Fitting a minibinder to 6-carboxy-5,6,7,8-tetrahydropterin synthase

This site on bacterial 6-carboxy-5,6,7,8-tetrahydropterin synthase mixes greasy side chains with histidines and neighboring opposite charges. A binder, here of 73 residues, must cover the nonpolar surface without stranding polar groups that give up their water. Every structure and effect described below is computed, not measured.

Target sequence: MILVRKYSFQAARKLTKIAPDHICANLHGHTFHITIRIEGPINKKNDFVMDFYDIDKIFNKSVFNLLDHKYLNDIKGLESPTTENLAKWIWNKLVKKLPILKEVNVFENDVYGCVYKGD

Starting binder: HHHHHFNGFISPRRRRKLLRDIRELARQARGLPPRQRREVQRIVRKAFRALRRGKVELLVVLIVMARLVIAAQ

Modelled complex:
Amino acid sequence: MILVRKYSFQAARKLTKIAPDHICANLHGHTFHITIRIEGPINKKNDFVMDFYDIDKIFNKSVFNLLDHKYLNDIKGLESPTTENLAKWIWNKLVKKLPILKEVNVFENDVYGCVYKGD
Amino acid sequence: HHHHHFNGFISPRRRRKLLRDIRELARQARGLPPRQRREVQRIVRKAFRALRRGKVELLVVLIVMARLVIAAQ
Repeated sequence: MILVRKYSFQAARKLTKIAPDHICANLHGHTFHITIRIEGPINKKNDFVMDFYDIDKIFNKSVFNLLDHKYLNDIKGLESPTTENLAKWIWNKLVKKLPILKEVNVFENDVYGCVYKGD
Repeated sequence: HHHHHFNGFISPRRRRKLLRDIRELARQARGLPPRQRREVQRIVRKAFRALRRGKVELLVVLIVMARLVIAAQ
């Protein structure tokens, strides 16, 4: 069974490895849309794969509270805060506490995003 | 799904946290040289308006702008 949980937060960033006259080289903000997918058996005792309350507790502590309303470039591991690097960073923050994690989606708007499944 | 795409929606808990962040910036501005103080105070006024209007992306950019001005001390 695959559980799907969606989150959103707002953050500001500059892209640092692009031409200085590119518009994204200046400070800009996004609403980032995160989707995580976890996969496991339905537990016979409670008929859950995992309680969404427990998933949310891990995500809030490990990801949301560190990124929300922040300047991403000041965060260790996000000095070059592309959407790809954000997806990898989120995966790395979650995977040890949520070993059944299968996928992280990060969209910087309704159109542009990436999917990371780990290495 | 509607709540993930509704950028203007702020939970009461998030609103209180954002308001606290704006008030902290206003407090920090008092310790700045006059030019930087006026700049941060101007940003803070814009941040209060953005919060009232539910403009959360703008609000976060304004908060970060003010923090960067303060950090440049």

Each round mutates the working design, the best binder so far, and is judged against it.

1. D21I+V61D changes two lightly engaged binder residues: Asp21 in helix 1 grazes target His69, and Val61 in helix 3 grazes target Leu27, His28 and Gly29. The variant should bind far less tightly and is dropped. It has no reliable pose. Burying a charge at 61 may be costly, though Ile21 could share the blame.

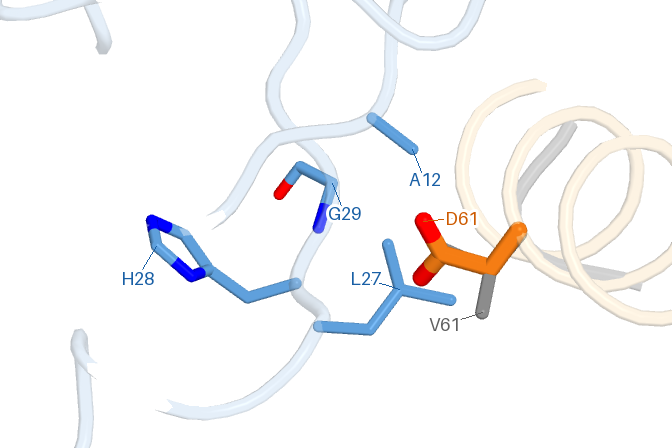
V61D laid onto the earlier pose near target Leu27, His28 and Gly29, with the old side chain gray, the new one orange and target residues blue. Dashes in these pictures mark polar contacts in a single prediction; the text goes by what most predictions agree on, which may be fewer bonds.

2. R14L+M65V replaces binder Arg14, which hydrogen-bonds to target Gln10 and His69 and forms a salt bridge with Asp68, and binder Met65, which brushes target Leu27. The model expects binding to hold, and the working design stays. Leu14 has no lasting contact, while Val65 still brushes Leu27. In a shifted pose, binder Val61 gains target His28 and binder Val64 loses Leu27. The arginine's polar bonds appear dispensable.

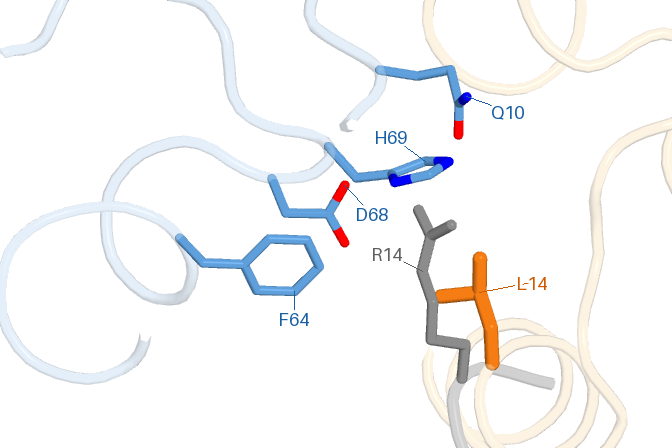
R14L with target Gln10, Asp68 and His69.

3. E57Q+V61F alters Val61 and its helix 3 neighbor Glu57, which rests against target His30 and Thr31 and hydrogen-bonds to the threonine's side chain and backbone. In the modelled complex, the variant binds less favorably and is discarded. Its placement is uncertain. Glutamine removes a charge and phenylalanine adds bulk, and either could upset the fit.

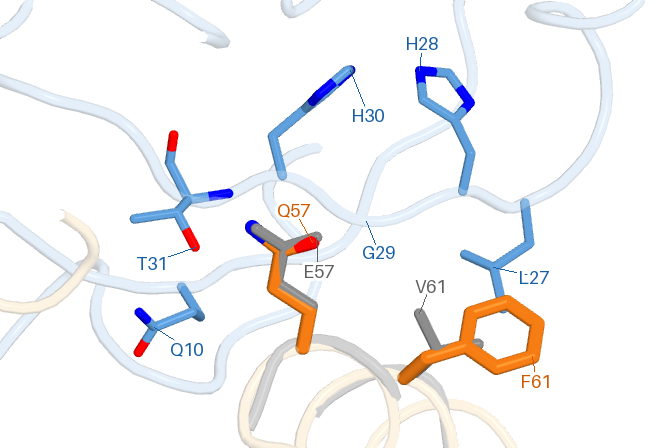
E57Q+V61F laid onto the earlier pose near target His28, His30 and Thr31.

4. H5N+R67I swaps binder His5, a loop residue without a steady partner, and binder Arg67 in helix 3, which hydrogen-bonds to the backbone of target His69 near the like-charged Lys70. With these mutations, the complex is predicted to form less readily, so neither is kept. No dependable pose emerges. Isoleucine's side chain cannot donate that hydrogen bond, making it the likelier cause.

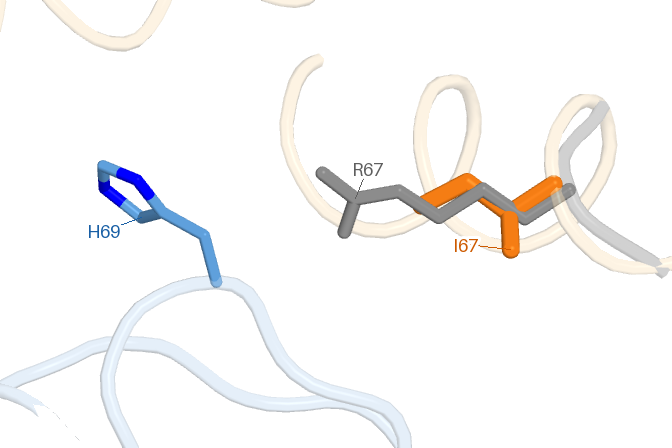
R67I laid onto the earlier pose beside target His69.

5. K55Y changes the binder loop just before helix 3, where Lys55 has no stable target contact. It seems to help predicted binding greatly and enters the working design. Tyr55 has no stable contact either, but the pose shifts and binder Val61 settles against target His28. The contacts do not explain so large a gain.

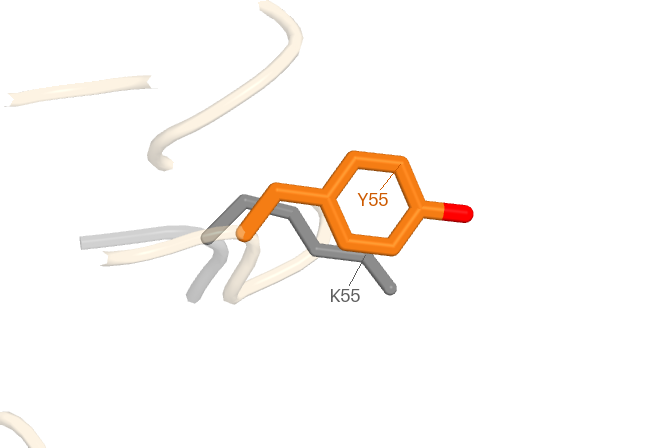
K55Y, with no target residue close enough to draw.

6. Here E57S+V61E is examined. Binder Glu57 holds target His30 and Thr31, and Val61 now lies against target Leu27 and His28. Predicted binding is sharply diminished, and the pair is rejected. The model cannot place the variant confidently. Serine may be too short to reach Thr31, and glutamate may suit a packed position poorly.

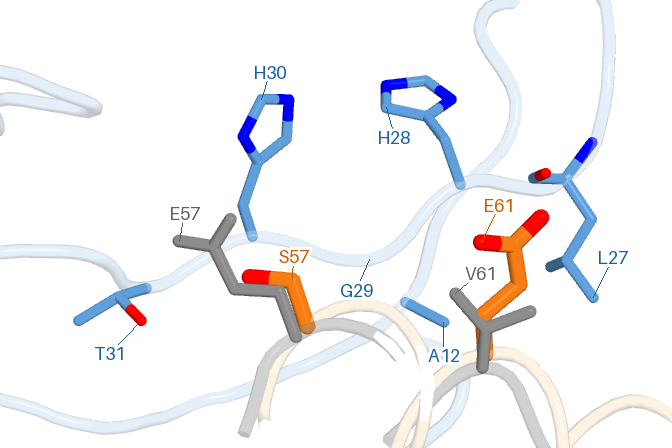
E57S+V61E with target Leu27, His28, His30 and Thr31.

7. E57G+V60M again removes Glu57's bonds to target Thr31 and also replaces binder Val60, nestled against target Gln10, Ala11 and His69. This variant should bind much less tightly and is set aside. It finds no convincing pose. Glycine offers no side chain and loosens helices, while methionine may overfill the valine's space.

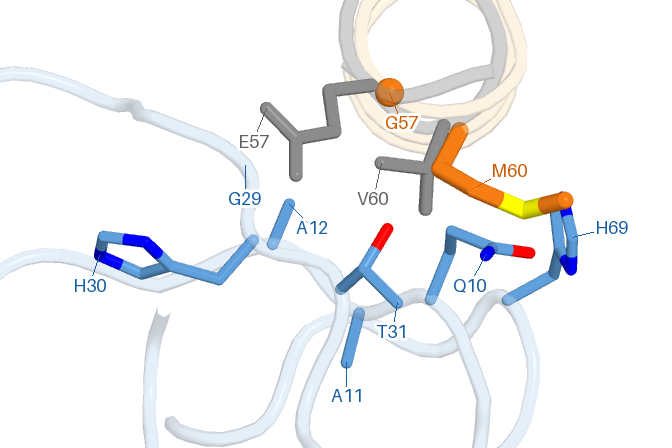
E57G+V60M laid onto the earlier pose near target Gln10, Ala11, Thr31 and His69.

8. R67E reverses the charge of binder Arg67, which bonds to the backbone of target His69 beside Lys70. The model expects binding to fall steeply, so arginine stays. Glu67 makes no steady contact, although the shifted pose brings binder Glu57 against target Thr31. The backbone hydrogen bond apparently matters more than relieving repulsion from Lys70.

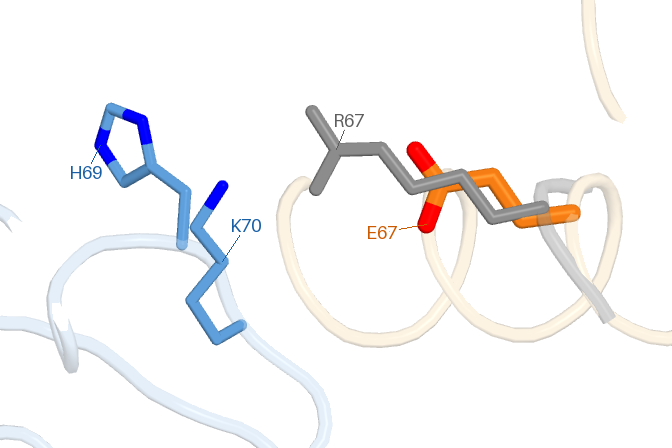
R67E with target His69 and Lys70.

9. R14N+L68M replaces binder Arg14, currently touching target Gln10, Phe64 and Asp68, and binder Leu68, which leans on target Tyr71 from helix 3. In the modelled complex, the variant binds about as favorably and is not adopted. The pose moves and Asn14 loses those contacts, while Met68 still meets Tyr71, plausibly because methionine offers a similar nonpolar surface.

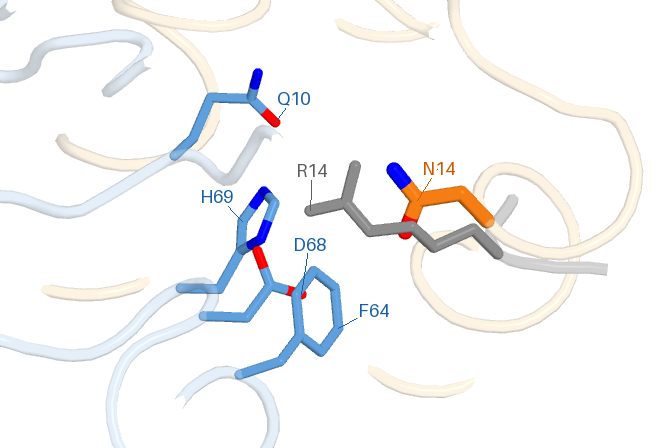
R14N with target Gln10, Phe64 and Asp68.

10. L18F+V56S changes binder Leu18 in helix 1, against target His69, and binder Val56 at the start of helix 3, against target Gln10. The complex is predicted to form more readily, and both mutations are kept. Phe18 spans Gln10 and His69, and Ser56 still touches Gln10. As the pose shifts, binder Lys17 gains a salt bridge to target Asp68 and contact with His69, to which binder Asp21 now hydrogen-bonds. Binder Glu57 loses its backbone bond, and Arg67 moves clear of target Lys70. The broader ring may seat helix 1 better, but neither mutation is tested alone.

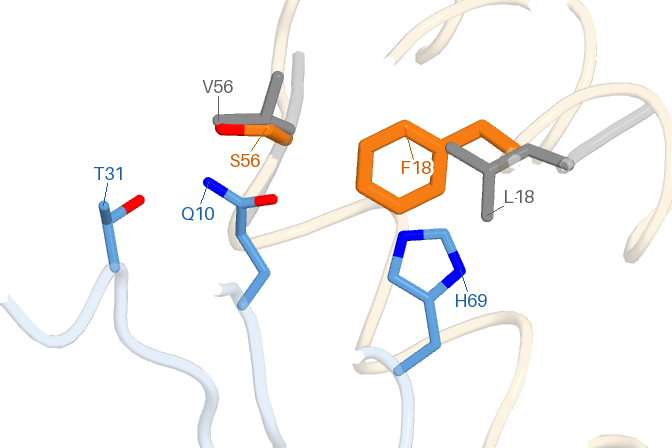
L18F+V56S with target Gln10, Thr31 and His69.

11. S56T+R67M alters binder Ser56, beside target Gln10, and Arg67, still bonded to the backbone of target His69. The pair seems to hurt predicted binding badly and is dropped. No trustworthy pose results. Threonine resembles the valine tolerated earlier, so suspicion falls on methionine, which cannot replace arginine's hydrogen bond.

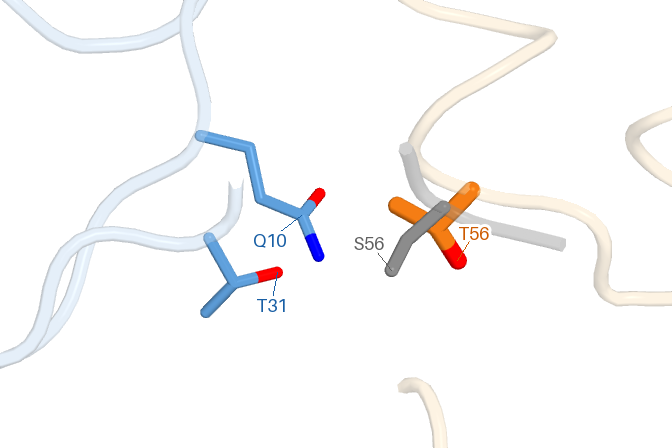
S56T with target Gln10 and Thr31.

12. Next comes R14K+M65E, with binder Arg14 bonded to target Gln10, His69 and Asp68, and Met65 just skimming target Leu27. Predicted binding is enhanced, and this becomes the working design. Lys14 hydrogen-bonds to the side chain and backbone of target Ser8, and Glu65 rests on Leu27. Either the new strand anchor or the closer packing could be responsible.

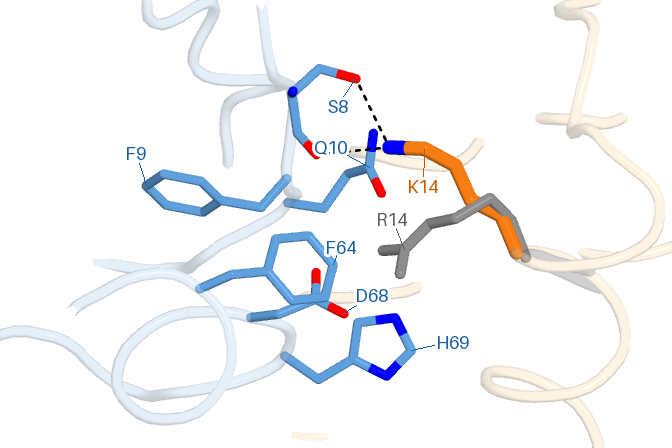
R14K with target Ser8, Gln10, Asp68 and His69.

13. K14R+E57P replaces binder Lys14, bonded to target Ser8, and Glu57, which lies along target Gly29 and His30 and bonds to Thr31. The variant should bind far less tightly and is discarded. Its pose is unresolved. Earlier designs accommodate Arg14, so proline, unable to make glutamate's side-chain bond, is the stronger suspect.

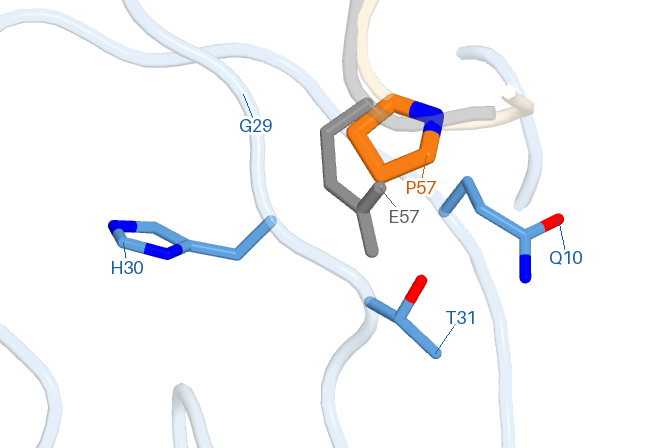
E57P with target Gly29, His30 and Thr31.

14. K17V+S56H changes binder Lys17, which pairs with target Asp68 and touches His69, and Ser56, against target Gln10. The model expects binding to fall sharply, and the working design stands. Val17 keeps His69 but loses the salt bridge, His56 still meets Gln10, and binder Glu57 gains packing on target Thr31. The missing charge pair is a plausible cause, as is histidine's bulk.

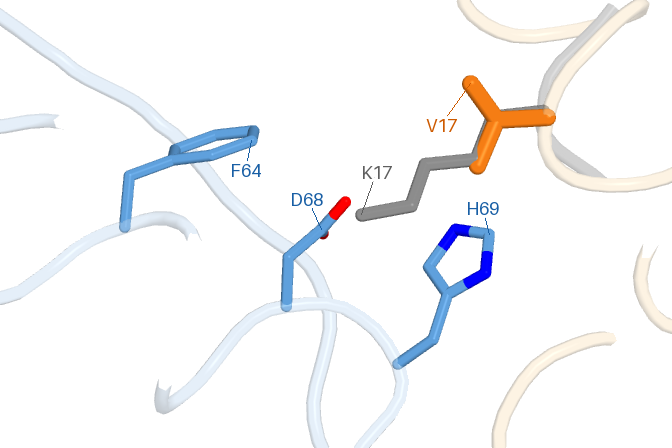
K17V with target Phe64, Asp68 and His69.

15. S56P+A71R alters both ends of binder helix 3: Ser56 touches target Gln10, while Ala71 has no steady partner. In the modelled complex, the variant binds more favorably, and both mutations carry forward. Pro56 keeps the Gln10 contact and Arg71 forms a salt bridge with target Asp74, though binder Glu65 leaves target Leu27. Proline often suits a helix's first turn, so it may contribute alongside the new charge pair.

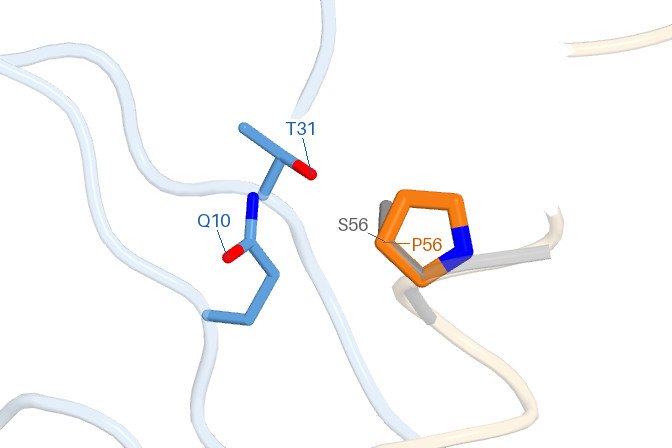
S56P with target Gln10 and Thr31.

16. R67S shortens binder Arg67, whose partner remains the backbone of target His69. The complex is predicted to form far less readily, so arginine is retained. Ser67 has no lasting contact and probably cannot reach that backbone.

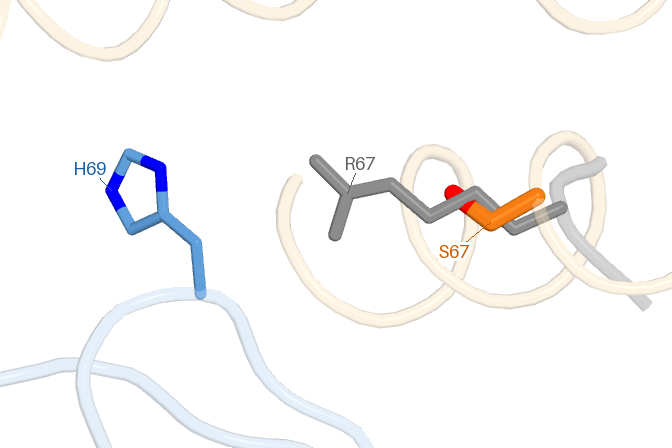
R67S beside target His69.

The best design comes from round 15 and carries R14K+L18F+K55Y+V56P+M65E+A71R. It has a confidently modelled interface and is predicted to bind far better than the starting binder.

Final binder: HHHHHFNGFISPRKRRKFLRDIRELARQARGLPPRQRREVQRIVRKAFRALRRGYPELLVVLIVEARLVIRAQ

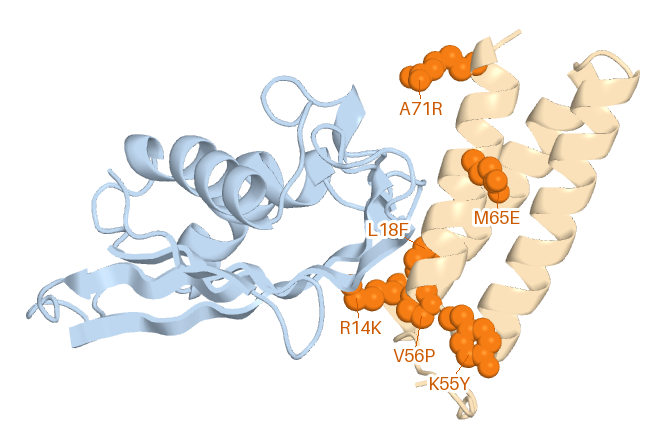
The final complex, with the target pale blue, the binder pale orange and side chains that differ from the start as orange spheres.

The predictions favor a nonpolar face on binder helix 3, flanked by polar anchors. Binder Val60, Val61 and Val64 cover target Gln10 to Ala12, Leu27 and His28, while leucine or methionine at 68 meets target Tyr71. The best-supported anchor is binder Arg67, a long hydrogen-bond donor to the backbone of target His69. Binder Glu57 at target Thr31 also looks important, though it is never changed alone.

On binder helix 1, the favored set is Lys14 for target Ser8, Lys17 for target Asp68, and aromatic Phe18 with Asp21 around target His69. Position 14 is comparatively forgiving. Binder Tyr55 helps without a steady contact, and Pro56 with Arg71 is favored as a pair, the arginine reaching target Asp74. Above all, the predictions advise against replacing Arg67. More tentatively, they disfavor losing Glu57 or Lys17, adding bulk at 60, or putting charge or a large ring at 61.